Nanobody edits against a Thermoproteus TFIIB cyclin-like domain

The starting design was a 118-residue nanobody, modelled against a transcription factor TFIIB cyclin-like domain-containing protein from an unclassified Thermoproteus.

Target: MDAPGYILNTSIKVLESIDKRKIQGKNPRVVAGTIFYLVSNRYGLSYDKNNIAKRLNISKLSIRDTAVYLKKICKELR

Starting design: QVQLQESGGGLVQAGGSLRLSCAASAAISSSWFVGWYRQAPGKERAAAAAADGDSPYNAADSVKGRFTISRDNAKNTVYLQMNSLKPEDTAVYYCAAAESGRLGPQYWGQGTQVTVSS

This is the structural model for those sequences.
């Protein structure tokens, strides 16, 4: 909500670029929240995993684990 | 390729104000990321303020309410208004920008020194 639109728009582009079969079955909120976390970190805009987890009603552990997975399947996130 | 040039730094007393300028060598689209970063002696470069076009976003709690980023697209210039300055704001301030869709800052200025005396 308070995030810059550039970060949100970039996160959407990343999500759209991911092979949907590789994220099939994953919680969409966790995937979206994790991408947002990774992109904001690339810009040094420190969105705390706790705040993202609370905002999206997901666990911060699932953000951490999903970040590892997404970096494996999407080179742009590495 | 865009070149960024900061200016407006200097020595200022605590409680004072400064406005930094960042001139771009070419037009920066409203869809680009623009931001100000700072690096204090012995510390890593950290975000100070950022904007999505004309919509400002404070990047750090330590500057909340004191720093305001803005831009003048007609002059291809980005500004950082710094108010209520404190000695801990002493740092080299860098302007940064990125094209739409980039996963991190793409262009950096050379930096401008801001020194806040008590």
């Amino acid at each position: 909500m308070d995030a810059p639109g550039y970060i949100l728009n970039t996160s959407i582009k990343v999500l759209e670029s991911i092979d949907k079969r590789k994220i099939q079955g994953k919680n969409p909120r966790v995937v979206a929240g994790t991408i947002f976390y990774l992109v904001s970190n690339r810009y040094g805009l420190s969105y705390d995993k706790n705040n993202i987890a609370k905002r999206l009603n997901i666990s911060k552990l699932s953000i951490r684990d999903t970040a590892v997975y997404l970096k494996k399947i999407c080179k742009e996130l590495r | 390729q865009v070149q960024l040039q900061e200016s407006g730094g200097g020595l200022v007393q605590a409680g004072g104000s400064l406005r930094l300028s960042c001139a771009a060598s070419a037009a920066i689209s409203s869809s680009w990321f623009v931001g100000w970063y700072r690096q204090a002696p012995g510390k890593e470069r950290a975000a100070a303020a950022a904007a999505d076009g004309d919509s400002p976003y404070n990047a750090a709690d330590s500057v909340k309410g004191r720093f305001t980023i803005s831009r003048d697209n007609a002059k291809n210039t980005v500004y950082l208004q710094m108010n209520s300055l404190k000695p801990e704001d002493t740092a080299v301030y860098y302007c940064a920008a990125a094209e739409s869709g980039r996963l991190g800052p793409q262009y950096w200025g050379q930096g401008t020194q801001v020194t806040v005396s008590s």

The nanobody sat across two adjoining patches. Its CDR2 met the target's N-terminal P4, G5 and Y6, while CDR3 and framework Y37 gathered around target Y43. From CDR1, F33 bridged the two target tyrosines.

All structures and the effects of all edits were computed, not measured. Each variant was compared with the parent sequence, the best design up to that point. Edits refer to the nanobody, and numbering is sequential along each chain.

Variant 1. F33Q/A50L replaced the ring packed against target Y6 and Y43 and enlarged a CDR2 alanine that grazed target L45. It scored far below the parent sequence, with no reliable pose. Polar glutamine may have suited the two tyrosines poorly, or leucine may have crowded the interface.

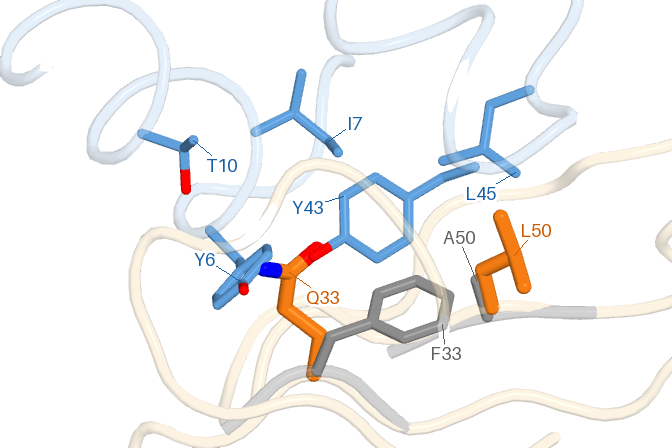
F33Q/A50L laid onto the parent's pose near target Y6, Y43 and L45, with old side chains gray, new ones orange and target residues blue. In every panel, a dashed line is a polar contact in that particular model; the text goes by what most predictions agree on, which may be fewer bonds.

Variant 2. F33L/G101P/G104F changed the same ring and two CDR3 glycines. G101 had brushed target Y6, T10 and K13, and the G104 backbone had hydrogen-bonded to target Y43. Predicted affinity was much lower, and the placement became uncertain. Replacing both glycines may have restricted the loop's shape.

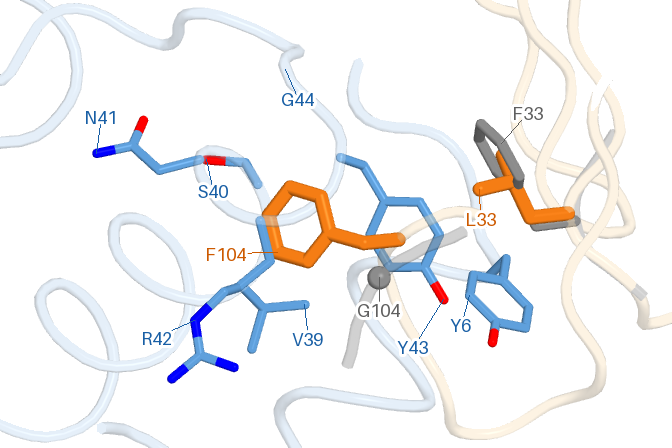
G104F and F33L laid onto the parent's pose near target Y6, R42 and Y43.

Variant 3. D52S/G101Q altered the lightly touching G101 and a CDR2 aspartate that lay against target P4, G5 and Y6, hydrogen-bonding to the backbone of the last two. The pair was predicted to be severely damaging and gave no dependable pose. A carboxylate suits exposed backbone NH groups at the start of a helix, a role serine may have filled poorly.

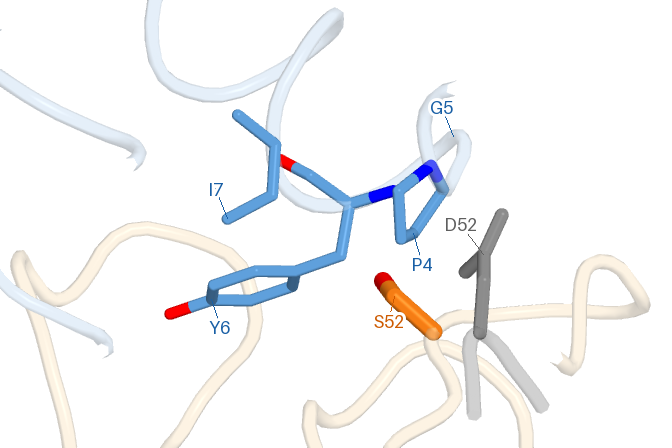
D52S laid onto the parent's pose beside target P4, G5 and Y6.

Variant 4. F33G/L103I/G104N removed the bridging ring, reshaped the leucine resting on target V14 and E76, and replaced the glycine bonded to target Y43. The variant scored far below its parent and could not be placed with confidence. Glycine probably left a gap between the target tyrosines, though the other edits may have contributed.

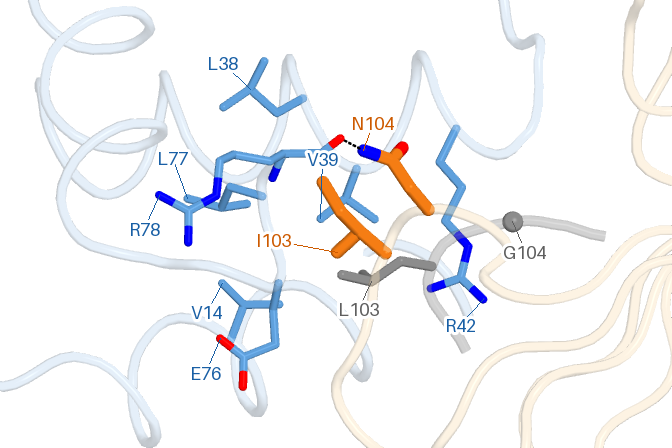
L103I and G104N near target V14, R42 and E76.

Variant 5. R102T/L103V shortened two CDR3 residues: R102, whose backbone bonded to target Y43, and L103, which touched target V14 and E76. The edits were predicted to be tolerated, with essentially no change, and the parent sequence was kept. The T102 backbone bonded to target Y6 and Y43, while V103 lay against target V39 and R42 and made a backbone bond to R42. Main-chain bonding may explain why the arginine side chain could be spared.

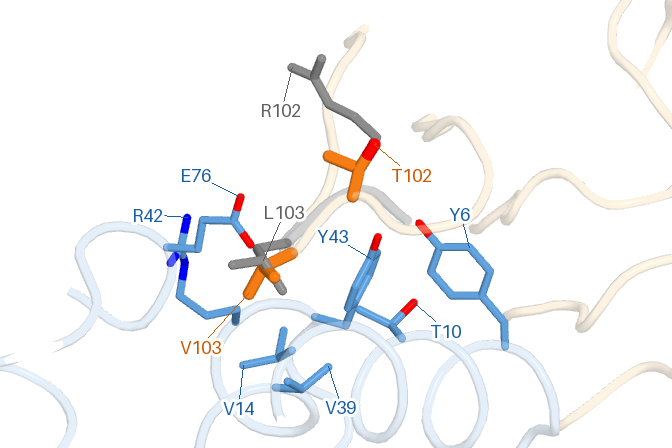
R102T/L103V among target Y6, V39, R42 and Y43.

Variant 6. F33L/Y57S exchanged the rings at 33, between target Y6 and Y43, and at 57, against target P4, L45 and Y47. Predicted affinity was far lower, with no trustworthy pose. Serine was probably too small and polar to cover that largely hydrophobic patch, although its effect was not isolated.

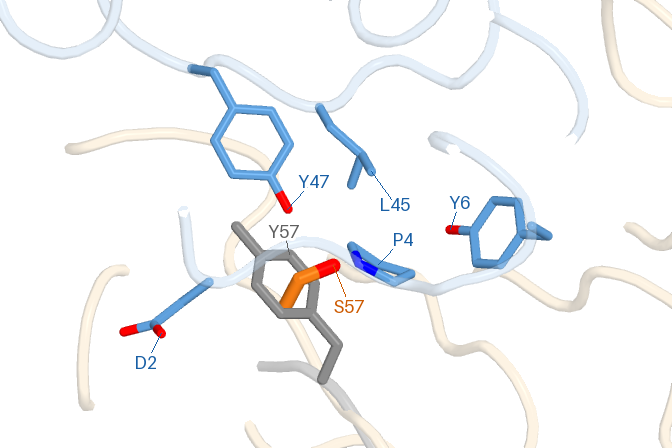
Y57S near target P4, L45 and Y47.

Variant 7. R102L/L103Y revisited the residues bonded to target Y43 and resting on target V14 and E76. This combination scored far below the parent sequence, and its docking was unresolved. Since smaller residues had been accepted here, the bulky tyrosine was a plausible cause.

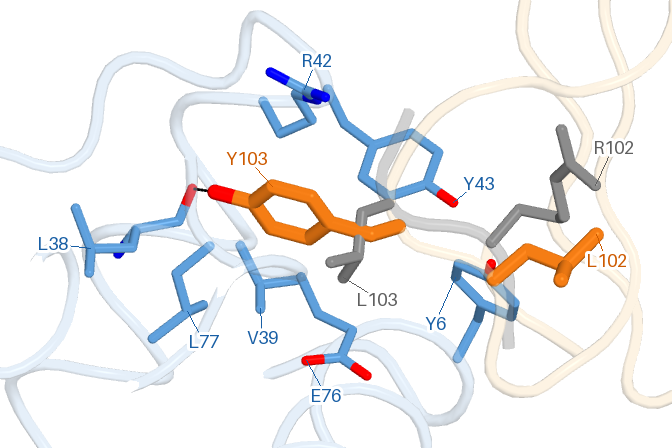
R102L/L103Y near target R42, Y43 and E76.

Variant 8. N58Y/E99S/P105L changed N58, which had no steady contact, E99, whose backbone bonded to target Y6, and P105, which lay on target Y43. Predicted affinity was higher, and this became the parent sequence. S99 and L105 kept the old contacts, while Y58 made no steady one. Nanobody F33 gained target I7 and L45, and Y57 traded target P4 for a bond to the target's S46 backbone. Nanobody A98 left target Y43, and S100 lost its bond to target K13. The benefit may have come from this resettling, but no single edit could be credited.

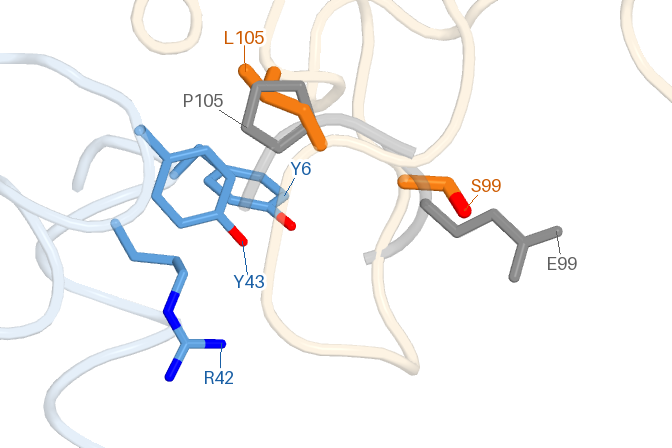
P105L and E99S beside target Y6, R42 and Y43.

Variant 9. D54S/P56G replaced two CDR2 residues without steady target contacts. The pair was predicted to be advantageous and was carried forward. S54 hydrogen-bonded to the target's G5 backbone, and G56 grazed target D2, A3 and P4. Nanobody Y57 moved from target L45 to D2, F33 gained target P4, and D52 lost target I7. A more flexible, less acidic loop may have fitted the target's N-terminus better.

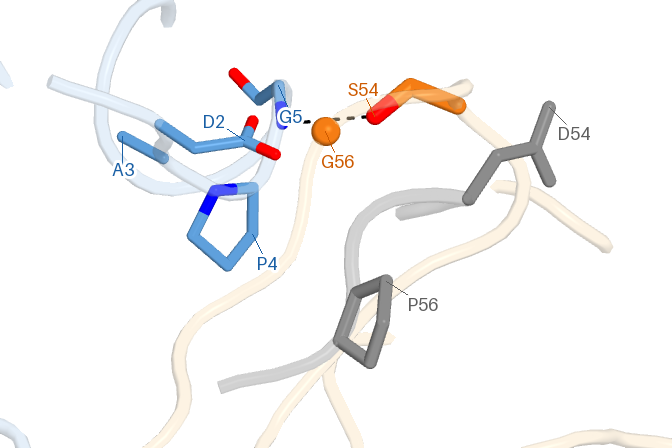
D54S/P56G alongside target D2, A3, P4 and G5.

Variant 10. A51V/L103V/L105T put beta-branched residues at three sites. A51 had grazed target P4, L103 now rested on target R42, Y43 and E76, and L105 lay on target Y43. The variant scored far below its parent. V51 had no steady contact, but V103 and T105 kept their partners, so the contacts did not explain the size of the drop. Threonine may have covered the target tyrosine less well than leucine.

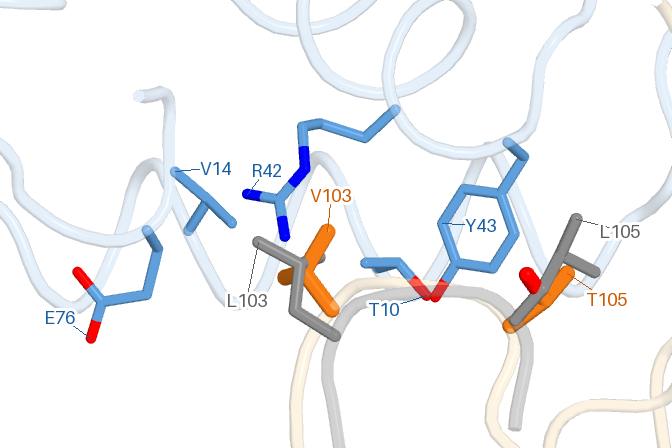
L103V and L105T near target R42, Y43 and E76.

Variant 11. G56M/L103I/G104S changed the glycine skimming target D2 to P4, the leucine on target R42, Y43 and E76, and the glycine bonded to target Y43. Predicted affinity was much lower, and no convincing pose emerged. Either loop could have been distorted.

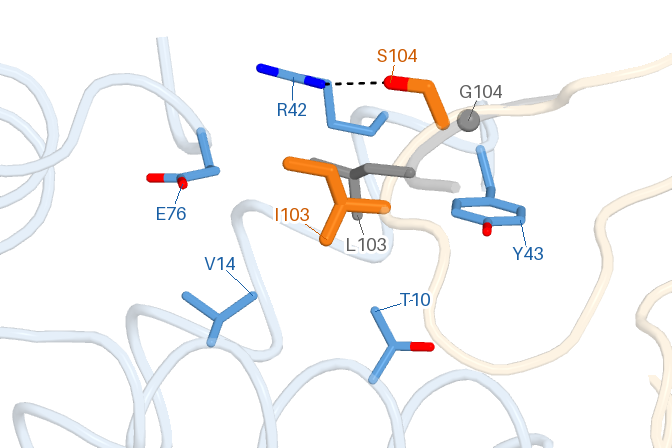
L103I and G104S near target R42, Y43 and E76.

Variant 12. S100P replaced a CDR3 serine that by now only brushed target Y6. It scored above the parent sequence and succeeded it. Proline made the same faint contact, so the gain may have come from stiffening the loop in a suitable shape.

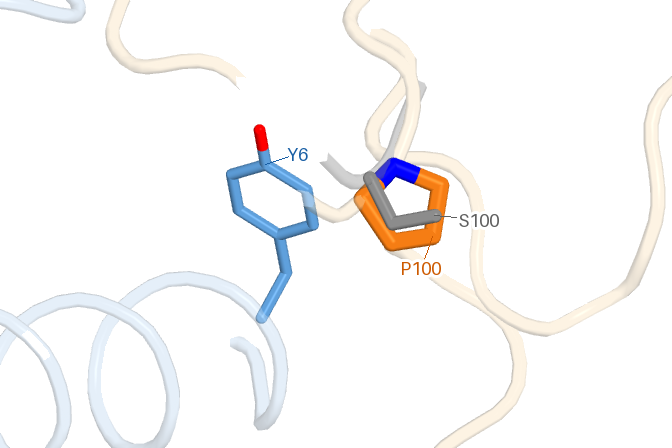
S100P beside target Y6.

Variant 13. D52V/Y58F removed polar groups from two CDR2 residues. D52 had touched target G5 and Y6 and bonded to the Y6 backbone. Y58 had by now settled on target P4, L45 and Y47, bonding to the target's S46 backbone. The edits were predicted to be highly damaging. V52 had no steady contact, F58 kept only target L45, and nanobody S54 and Y57 lost their bonds too. Neither new side chain could hydrogen-bond, which probably loosened the whole loop.

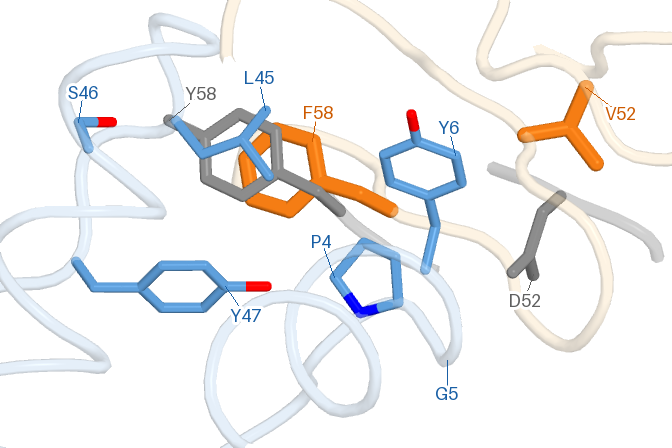
D52V/Y58F near target G5, Y6, L45 and S46.

Variant 14. S30D/G104K added charges at a CDR1 position with no steady contact and at the glycine bonded to target Y43. Predicted affinity was about level, and the parent sequence stayed. D30 remained off the interface, and K104 only grazed target R42 and Y43. Nanobody L103 left target Y43 but gained target T10, V14 and a backbone bond to R42, perhaps compensating. Glycine was therefore not indispensable at 104.

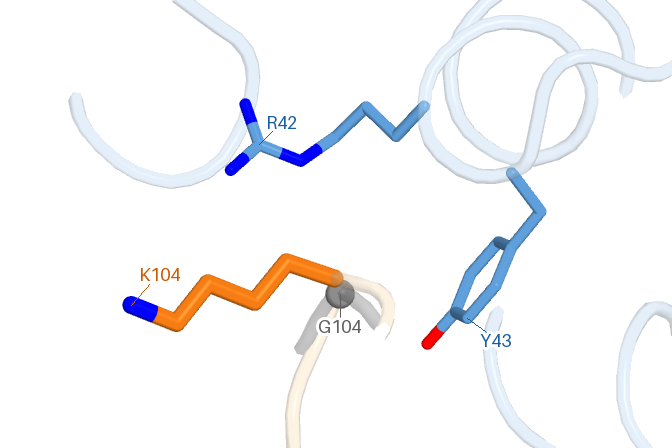
G104K beside target R42 and Y43.

Variant 15. W32V/A50Y/Y57E altered W32, which brushed target Y6, A50, which brushed target P4 and L45, and Y57, which lay on target D2 and bonded to it through the backbone. The variant scored below its parent. V32 still grazed target Y6 and Y50 pressed against target P4 and L45, but E57 had no steady contact. Nanobody S54 also lost its bond to target G5, and Y58 left target L45. Repulsion between E57 and target D2 may have outweighed the new contacts.

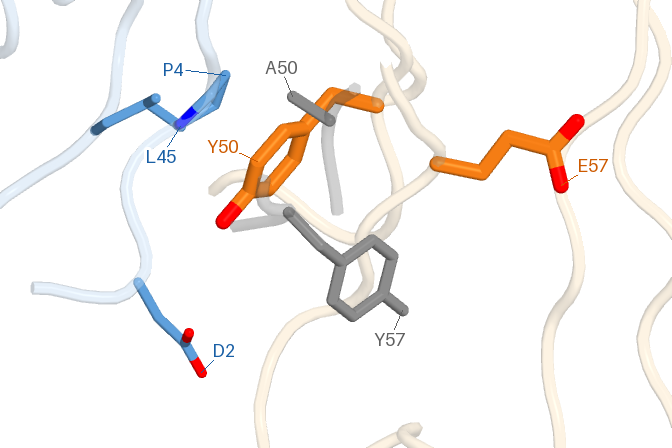
A50Y and Y57E near target D2, P4 and L45.

Variant 16. F33L/L105I changed the ring now touching target P4, Y6, I7, Y43 and L45, along with the leucine on target Y43. Predicted affinity was higher, making this the parent sequence. L33 kept target P4, Y6 and Y43, and I105 stayed on Y43. The reduced contacts did not explain the gain, though the fit may have been less crowded. The losses with F33L in variants 2 and 6 likely reflected its companion edits or the earlier background.

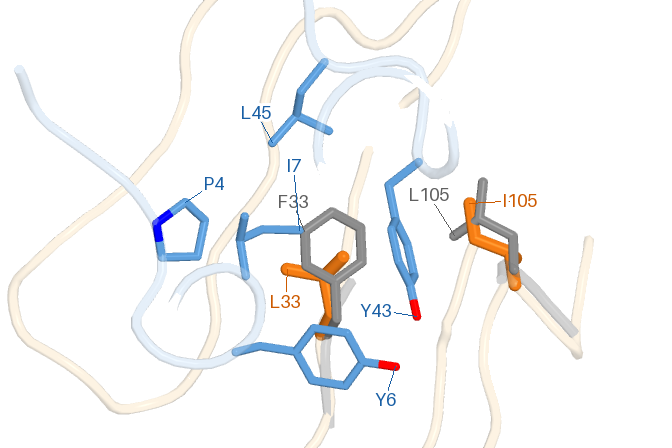
F33L/L105I among target P4, Y6 and Y43.

Variant 17. A51Q/L103Y enlarged the alanine grazing target P4 and the leucine on target R42, Y43 and E76. It scored far below the parent sequence, and the pose shifted. Q51 had no steady contact, while Y103 lay against target T10, R42 and E76 and bonded to the E76 backbone. Nanobody L33 lost target P4, Y37 stopped packing on target Y43, and framework A47 lost its backbone bond to target G44. The larger ring may have levered the nanobody away, consistent with variant 7.

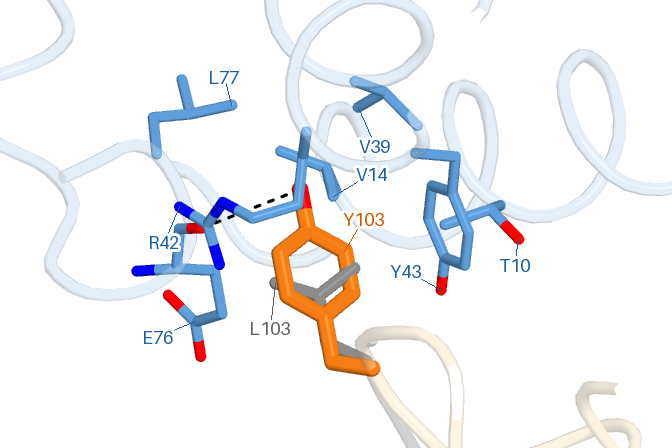
L103Y among target T10, R42, Y43 and E76.

The best design was variant 16, which scored far above the start and had a confidently predicted interface. It carried F33L/D54S/P56G/N58Y/E99S/S100P/P105I.

Final design: QVQLQESGGGLVQAGGSLRLSCAASAAISSSWLVGWYRQAPGKERAAAAAADGSSGYYAADSVKGRFTISRDNAKNTVYLQMNSLKPEDTAVYYCAAASPGRLGIQYWGQGTQVTVSS

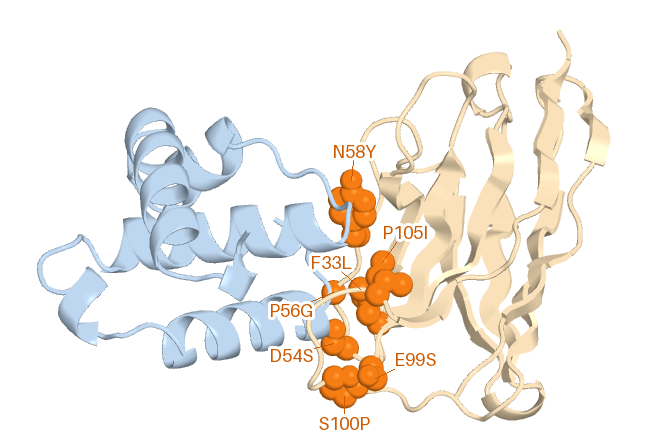
The final complex, with the target pale blue, the nanobody pale orange and side chains that differ from the start as orange spheres.

Against this target, the predictions favored hydrophobic cover for its Y6 and Y43, combined with hydrogen bonds to its exposed backbone. On the nanobody, that meant leucine or phenylalanine at 33, leucine or isoleucine at 105, and Y37 against target Y43. In CDR2 they favored D52 and S54 at the start of the target's first helix, Y57 on target D2, and Y58 across target P4, L45 and Y47 with a bond to S46. CDR3 bonded through its backbone at 99, 102 and 104, and was best served by proline at 100 and a moderate aliphatic residue such as leucine at 103.

The predictions argued against glycine or a polar residue at 33, loss of the carboxylate at 52, a small or acidic residue at 57, and tyrosine at 103. These cautions all came from combined edits, so each remains an inference.